Client: The target is ATP synthase subunit delta from a Spirochaetota bacterium: MTTVAGNDVSRTYASALLEIAQQKNMLPAIEEEMVFLAGLVKEDRELMLYLNAPGISRDSKKDLIDKIFNGKLSDVMVNFIKVLIDNNRQSLIKEINQSLADEIDIINNRQRVKITTSAKLGADMLQKIKDTLTEKFKKVIILDEVIDQKIIGGVVIKVGDLIIDGSLAKDLKNIREKLLLSKIRSEMVYED

The starting design is an 83-residue minibinder: SAQRFLEKMIERFRMVFPDDPEEFESLKEAAQGLAEKYDDNQAYLDLKILLRVFKRYLKANGGDEDVIELIDEMLEEIEEAEQ

What is the site like?

Consultant: It is mostly helical. The target's Phe36, Leu40, Leu47, Tyr50, Leu64, Ile68 and Phe69 form a hydrophobic patch, bordered by acidic Glu43, Asp44, Glu46 and Asp63 and basic Lys67 and Lys72. The binder lays helix 3 across it, with helix 2 alongside. All structures and outcomes here are computed predictions, plausible but unverified by measurement.

Client: The first step is Arg56Ile, in helix 3. The arginine lies against the target's Phe36, Gly39 and Leu40 and forms a salt bridge with Glu43. Which binds more strongly, variant or original?

Consultant: The original, by a wide predicted margin, so it remains the working design. The variant cannot be placed reliably. Isoleucine probably lacks the polar groups this spot needs.

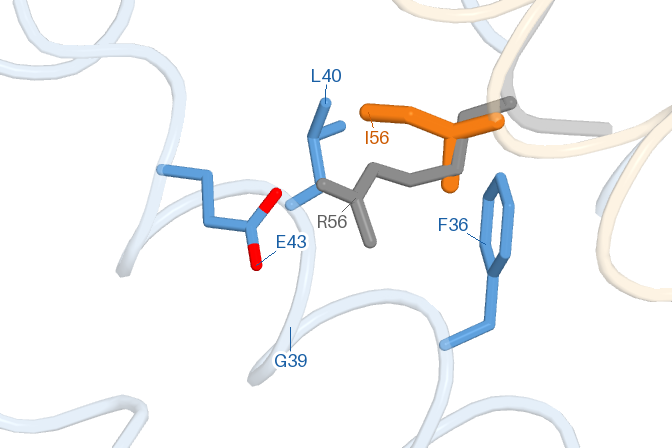
Arg56Ile overlaid on the earlier pose, with the old side chain gray, the new one orange, and target Phe36, Gly39, Leu40 and Glu43 blue. These views use one predicted model apiece and draw its polar contacts as dashes; a bond that most other predictions lack is treated as absent in the text.

Client: Binder Val53 nestles among the target's Leu40, Ile68 and Phe69. Does Val53Tyr compromise binding?

Consultant: Yes, predicted binding is badly compromised, and no dependable complex emerges. The pocket is probably too tight for tyrosine.

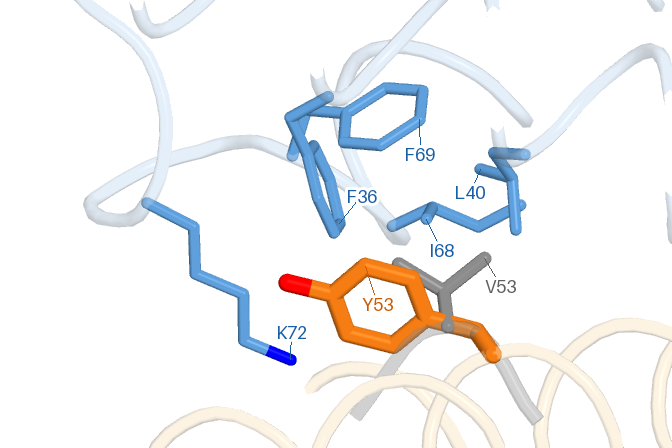
Val53Tyr with target Phe36, Leu40, Ile68, Phe69 and Lys72.

Client: Binder Tyr57 rests on the target's Phe36 and Lys72. Does Tyr57Met make a stronger partner?

Consultant: No, a far weaker one is expected, with no clear docking position. Flexible methionine may be a poor substitute for a flat ring against Phe36.

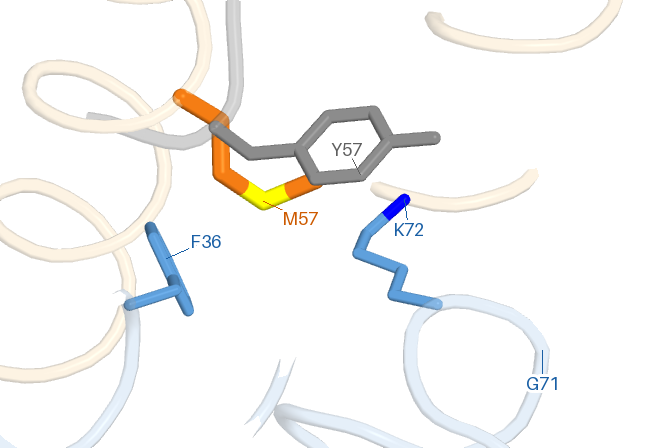
Tyr57Met with target Phe36, Gly71 and Lys72.

Client: In helix 2, Lys37 only grazes the target's Tyr50. Does Lys37Leu make the binder less sticky?

Consultant: Yes, much less sticky in the model, and its placement becomes uncertain. That faint contact doesn't explain so large a loss.

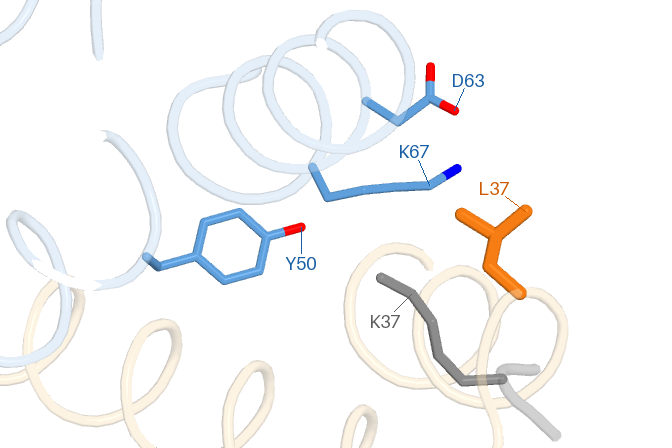
Lys37Leu with target Tyr50, Asp63 and Lys67.

Client: Ala60, in helix 3, has no lasting contact with the target. Is Ala60Phe positive, negative or null for affinity?

Consultant: Positive, the prediction says, so it joins the working design. The ring reaches the target's Glu32, Val35 and Phe36, probably burying surface that alanine is too short to cover.

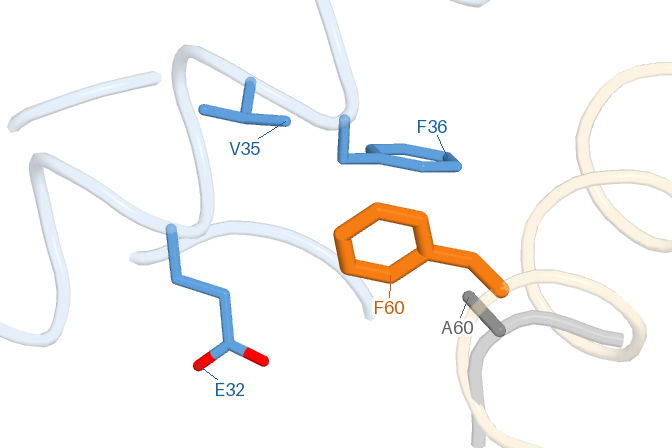
Ala60Phe with target Glu32, Val35 and Phe36.

Client: Binder Lys37 now forms a salt bridge with the target's Asp63. How does Lys37Met rank against the working design?

Consultant: The working design is predicted to bind far more strongly. Methionine finds no stable contact, presumably because it offers lysine's reach without a charge.

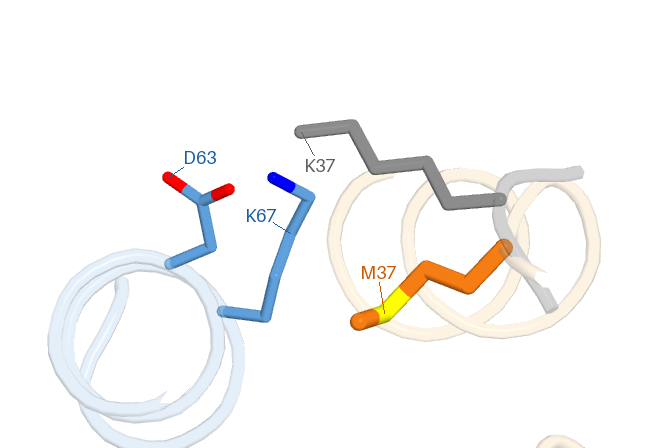
Lys37Met with target Asp63 and Lys67.

Client: Ile49, in helix 3, touches the target's Leu47, Tyr50, Leu64 and Ile68. Tell me if Ile49Lys compromises binding.

Consultant: Yes, severely, according to the model, which finds no convincing arrangement. Burying a charge among those hydrophobic residues is likely costly.

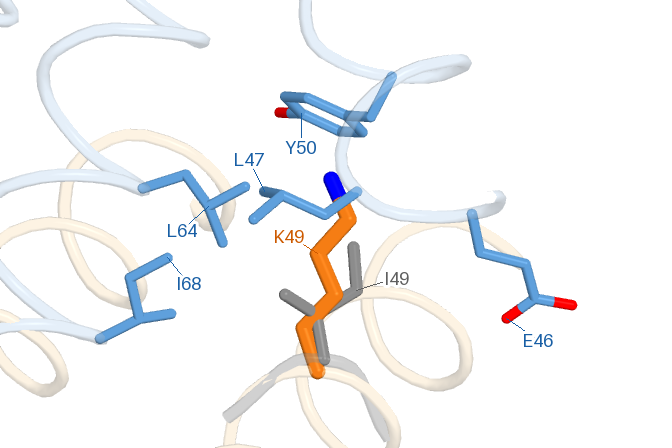
Ile49Lys overlaid on the earlier pose, with target Glu46, Leu47, Tyr50, Leu64 and Ile68.

Client: Binder Arg52 lies against the target's Asp44 and Glu46, forming salt bridges with both. Does Arg52Lys give the target a stronger partner?

Consultant: No, a much weaker one is predicted, without a trustworthy pose. Charge alone seems insufficient: arginine's broad guanidinium group can probably span two carboxylates better than lysine's single amine.

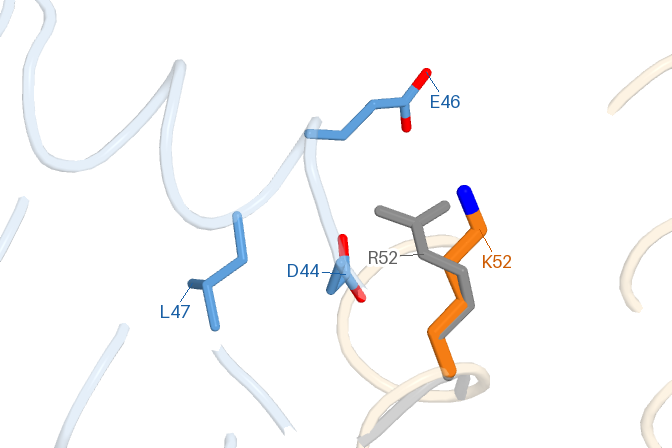
Arg52Lys overlaid on the earlier pose, with target Asp44, Glu46 and Leu47.

Client: Val53Glu replaces the valine touching the target's Leu40, Ile68 and Phe69. Is the binder less sticky?

Consultant: Yes, far less in the prediction, with no settled placement. Glutamate would have to shed water to enter a greasy pocket. Together with the tyrosine result, this suggests a need for something compact and nonpolar.

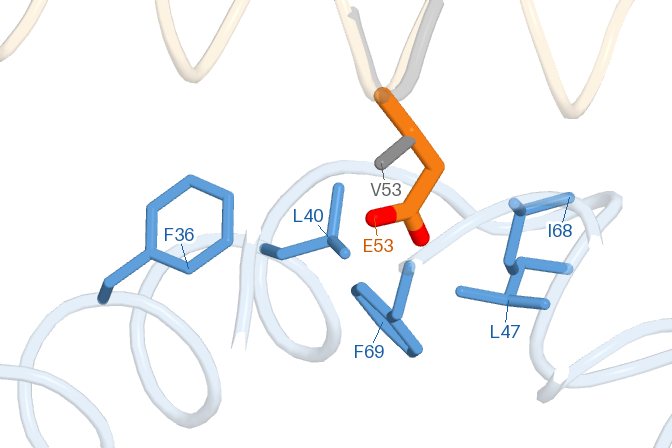
Val53Glu overlaid on the earlier pose, with target Phe36, Leu40, Leu47, Ile68 and Phe69.

Client: Binder Arg56 still covers the target's Phe36, Gly39 and Leu40 and pairs with Glu43. Rate Arg56His for affinity.

Consultant: Positive, as modelled, and the mutation is carried forward. Histidine gives up the salt bridge but keeps the packing and hydrogen-bonds to the backbone of Phe36 and Leu40. Isoleucine's side chain cannot make such bonds, which may explain their different fates.

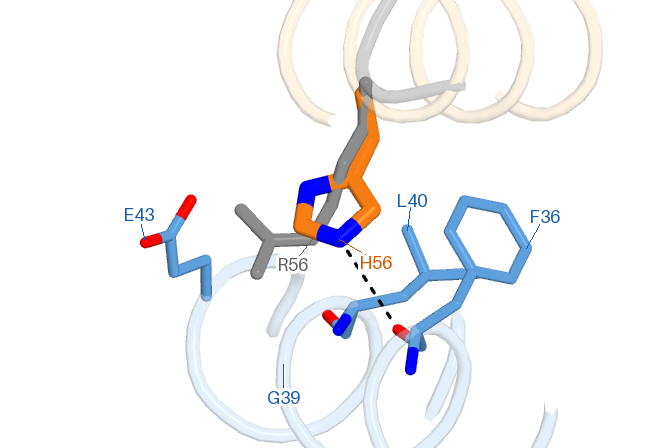
Arg56His with target Phe36, Gly39, Leu40 and Glu43.

Client: Lys48, in helix 3, has no persistent target contact at this step. Which binds more strongly, Lys48Pro or the working design?

Consultant: The working design, by a large computed margin. The variant's position is unresolved, probably because proline disrupts the helix that carries most of the interface.

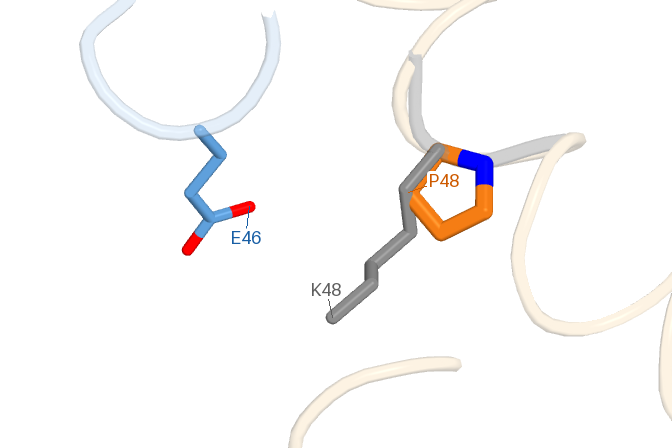
Lys48Pro with target Glu46.

Client: Ala30, in helix 2, sits against the target's Lys67. Does Ala30Met compromise binding?

Consultant: Yes, a steep loss is predicted, and no reliable complex appears. The longer side chain may not fit where the helix approaches the target.

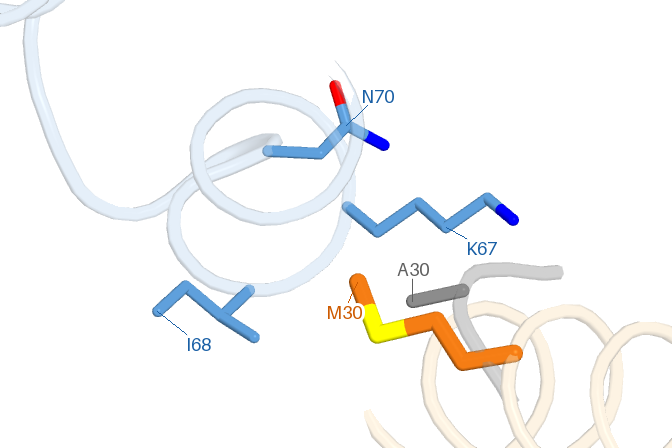
Ala30Met with target Lys67, Ile68 and Asn70.

Client: Tyr57Ser replaces the ring resting on the target's Phe36 and Lys72. Is that a stronger partner?

Consultant: No, a weaker one is expected. Serine still touches both, but binder Ser26 loses its hydrogen bond to the backbone of target Asn70. As with methionine, the ring's broad surface is probably missed.

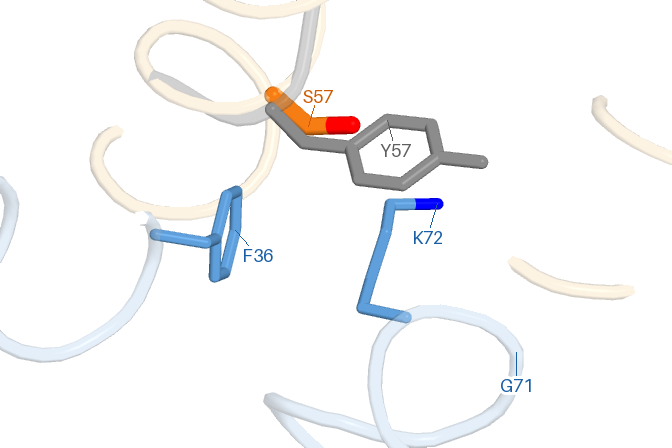
Tyr57Ser with target Phe36, Gly71 and Lys72.

Client: Asp46, in helix 3, contacts the target's Leu64. With Asp46Leu, does the binder become less sticky?

Consultant: No, it is predicted to be stickier, and this becomes the working design. Leucine meets both Tyr50 and Leu64 on the target, likely suiting them better than a carboxylate does. Binder Lys37 gains packing against target Asp63, and binder Tyr38 and Gln42 gain hydrogen bonds to target Asp63 and Tyr50, respectively. Binder Ile49, however, loses touch with target Tyr50 and Ile68.

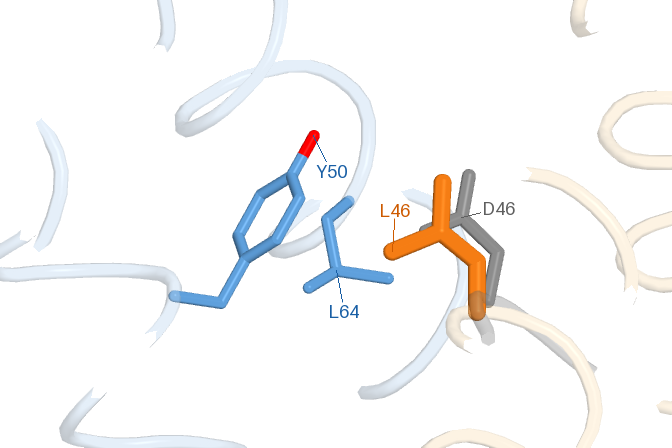
Asp46Leu with target Tyr50 and Leu64.

Client: Lys37Glu reverses the charge of the lysine that touches and pairs with the target's Asp63. Positive, negative or null?

Consultant: Null for predicted affinity, most likely, so lysine stays. Glutamate sits near the like-charged Asp63 but forms a salt bridge with the target's Lys67, and the effects may cancel. Leucine and methionine can pair with neither, which may account for their losses.

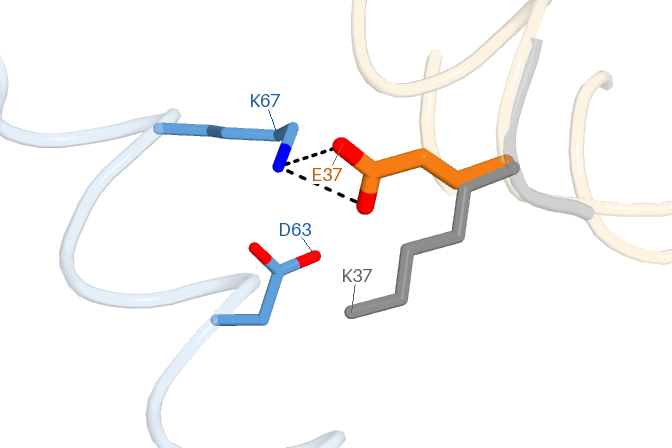
Lys37Glu with target Asp63 and Lys67.

Client: Leu34, in helix 2, leans on the target's Lys67. Rank Leu34Asn against the working design.

Consultant: The working design is predicted to bind more strongly. Asparagine hydrogen-bonds to Lys67, and binder Leu45 picks up target Glu46, but binder Lys37 and Tyr38 both let go of target Asp63. The new contacts apparently don't repay that loss and the missing leucine packing.

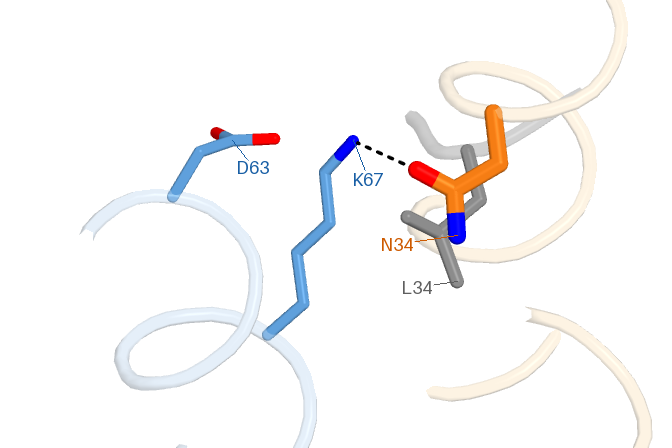
Leu34Asn with target Asp63 and Lys67.

Client: Which design comes out best overall?

Consultant: Asp46Leu + Arg56His + Ala60Phe, which has a confidently modelled interface and is predicted to bind far better than the start: SAQRFLEKMIERFRMVFPDDPEEFESLKEAAQGLAEKYDDNQAYLLLKILLRVFKHYLKFNGGDEDVIELIDEMLEEIEEAEQ

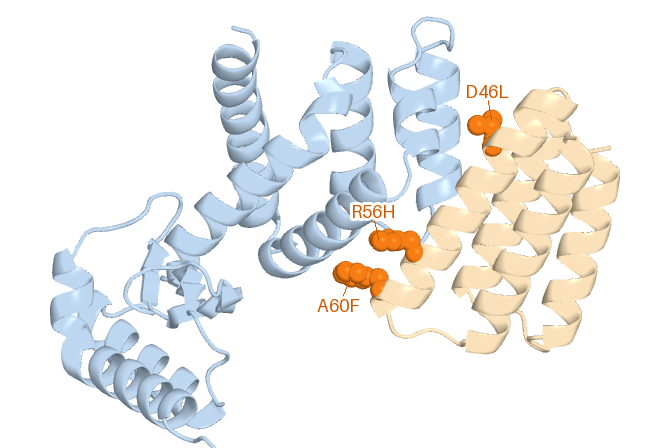
The final complex, with the target pale blue, the binder pale orange, and the side chains of Asp46Leu + Arg56His + Ala60Phe as orange spheres.

Client: So what does this target want from a binder?

Consultant: The predictions favor a hydrophobic face on helix 3. Binder Leu46, Ile49, Leu50 and a compact Val53 cover the nonpolar patch, while aromatic Tyr57 and Phe60 meet the target's Phe36. Along the rim, they favor binder Arg52 for the target's Asp44 and Glu46, and binder His56, which in the final complex hydrogen-bonds to the target's backbone and Glu43. On helix 2, they favor small Ala30 and nonpolar Leu34 against target Lys67, plus a charged residue at binder position 37.

They disfavor charges at binder positions 49 and 53, extra bulk at 30 and 53, hydrophobic replacements at 37 and 56, lysine at 52, asparagine at 34, loss of the ring at 57, and proline within helix 3.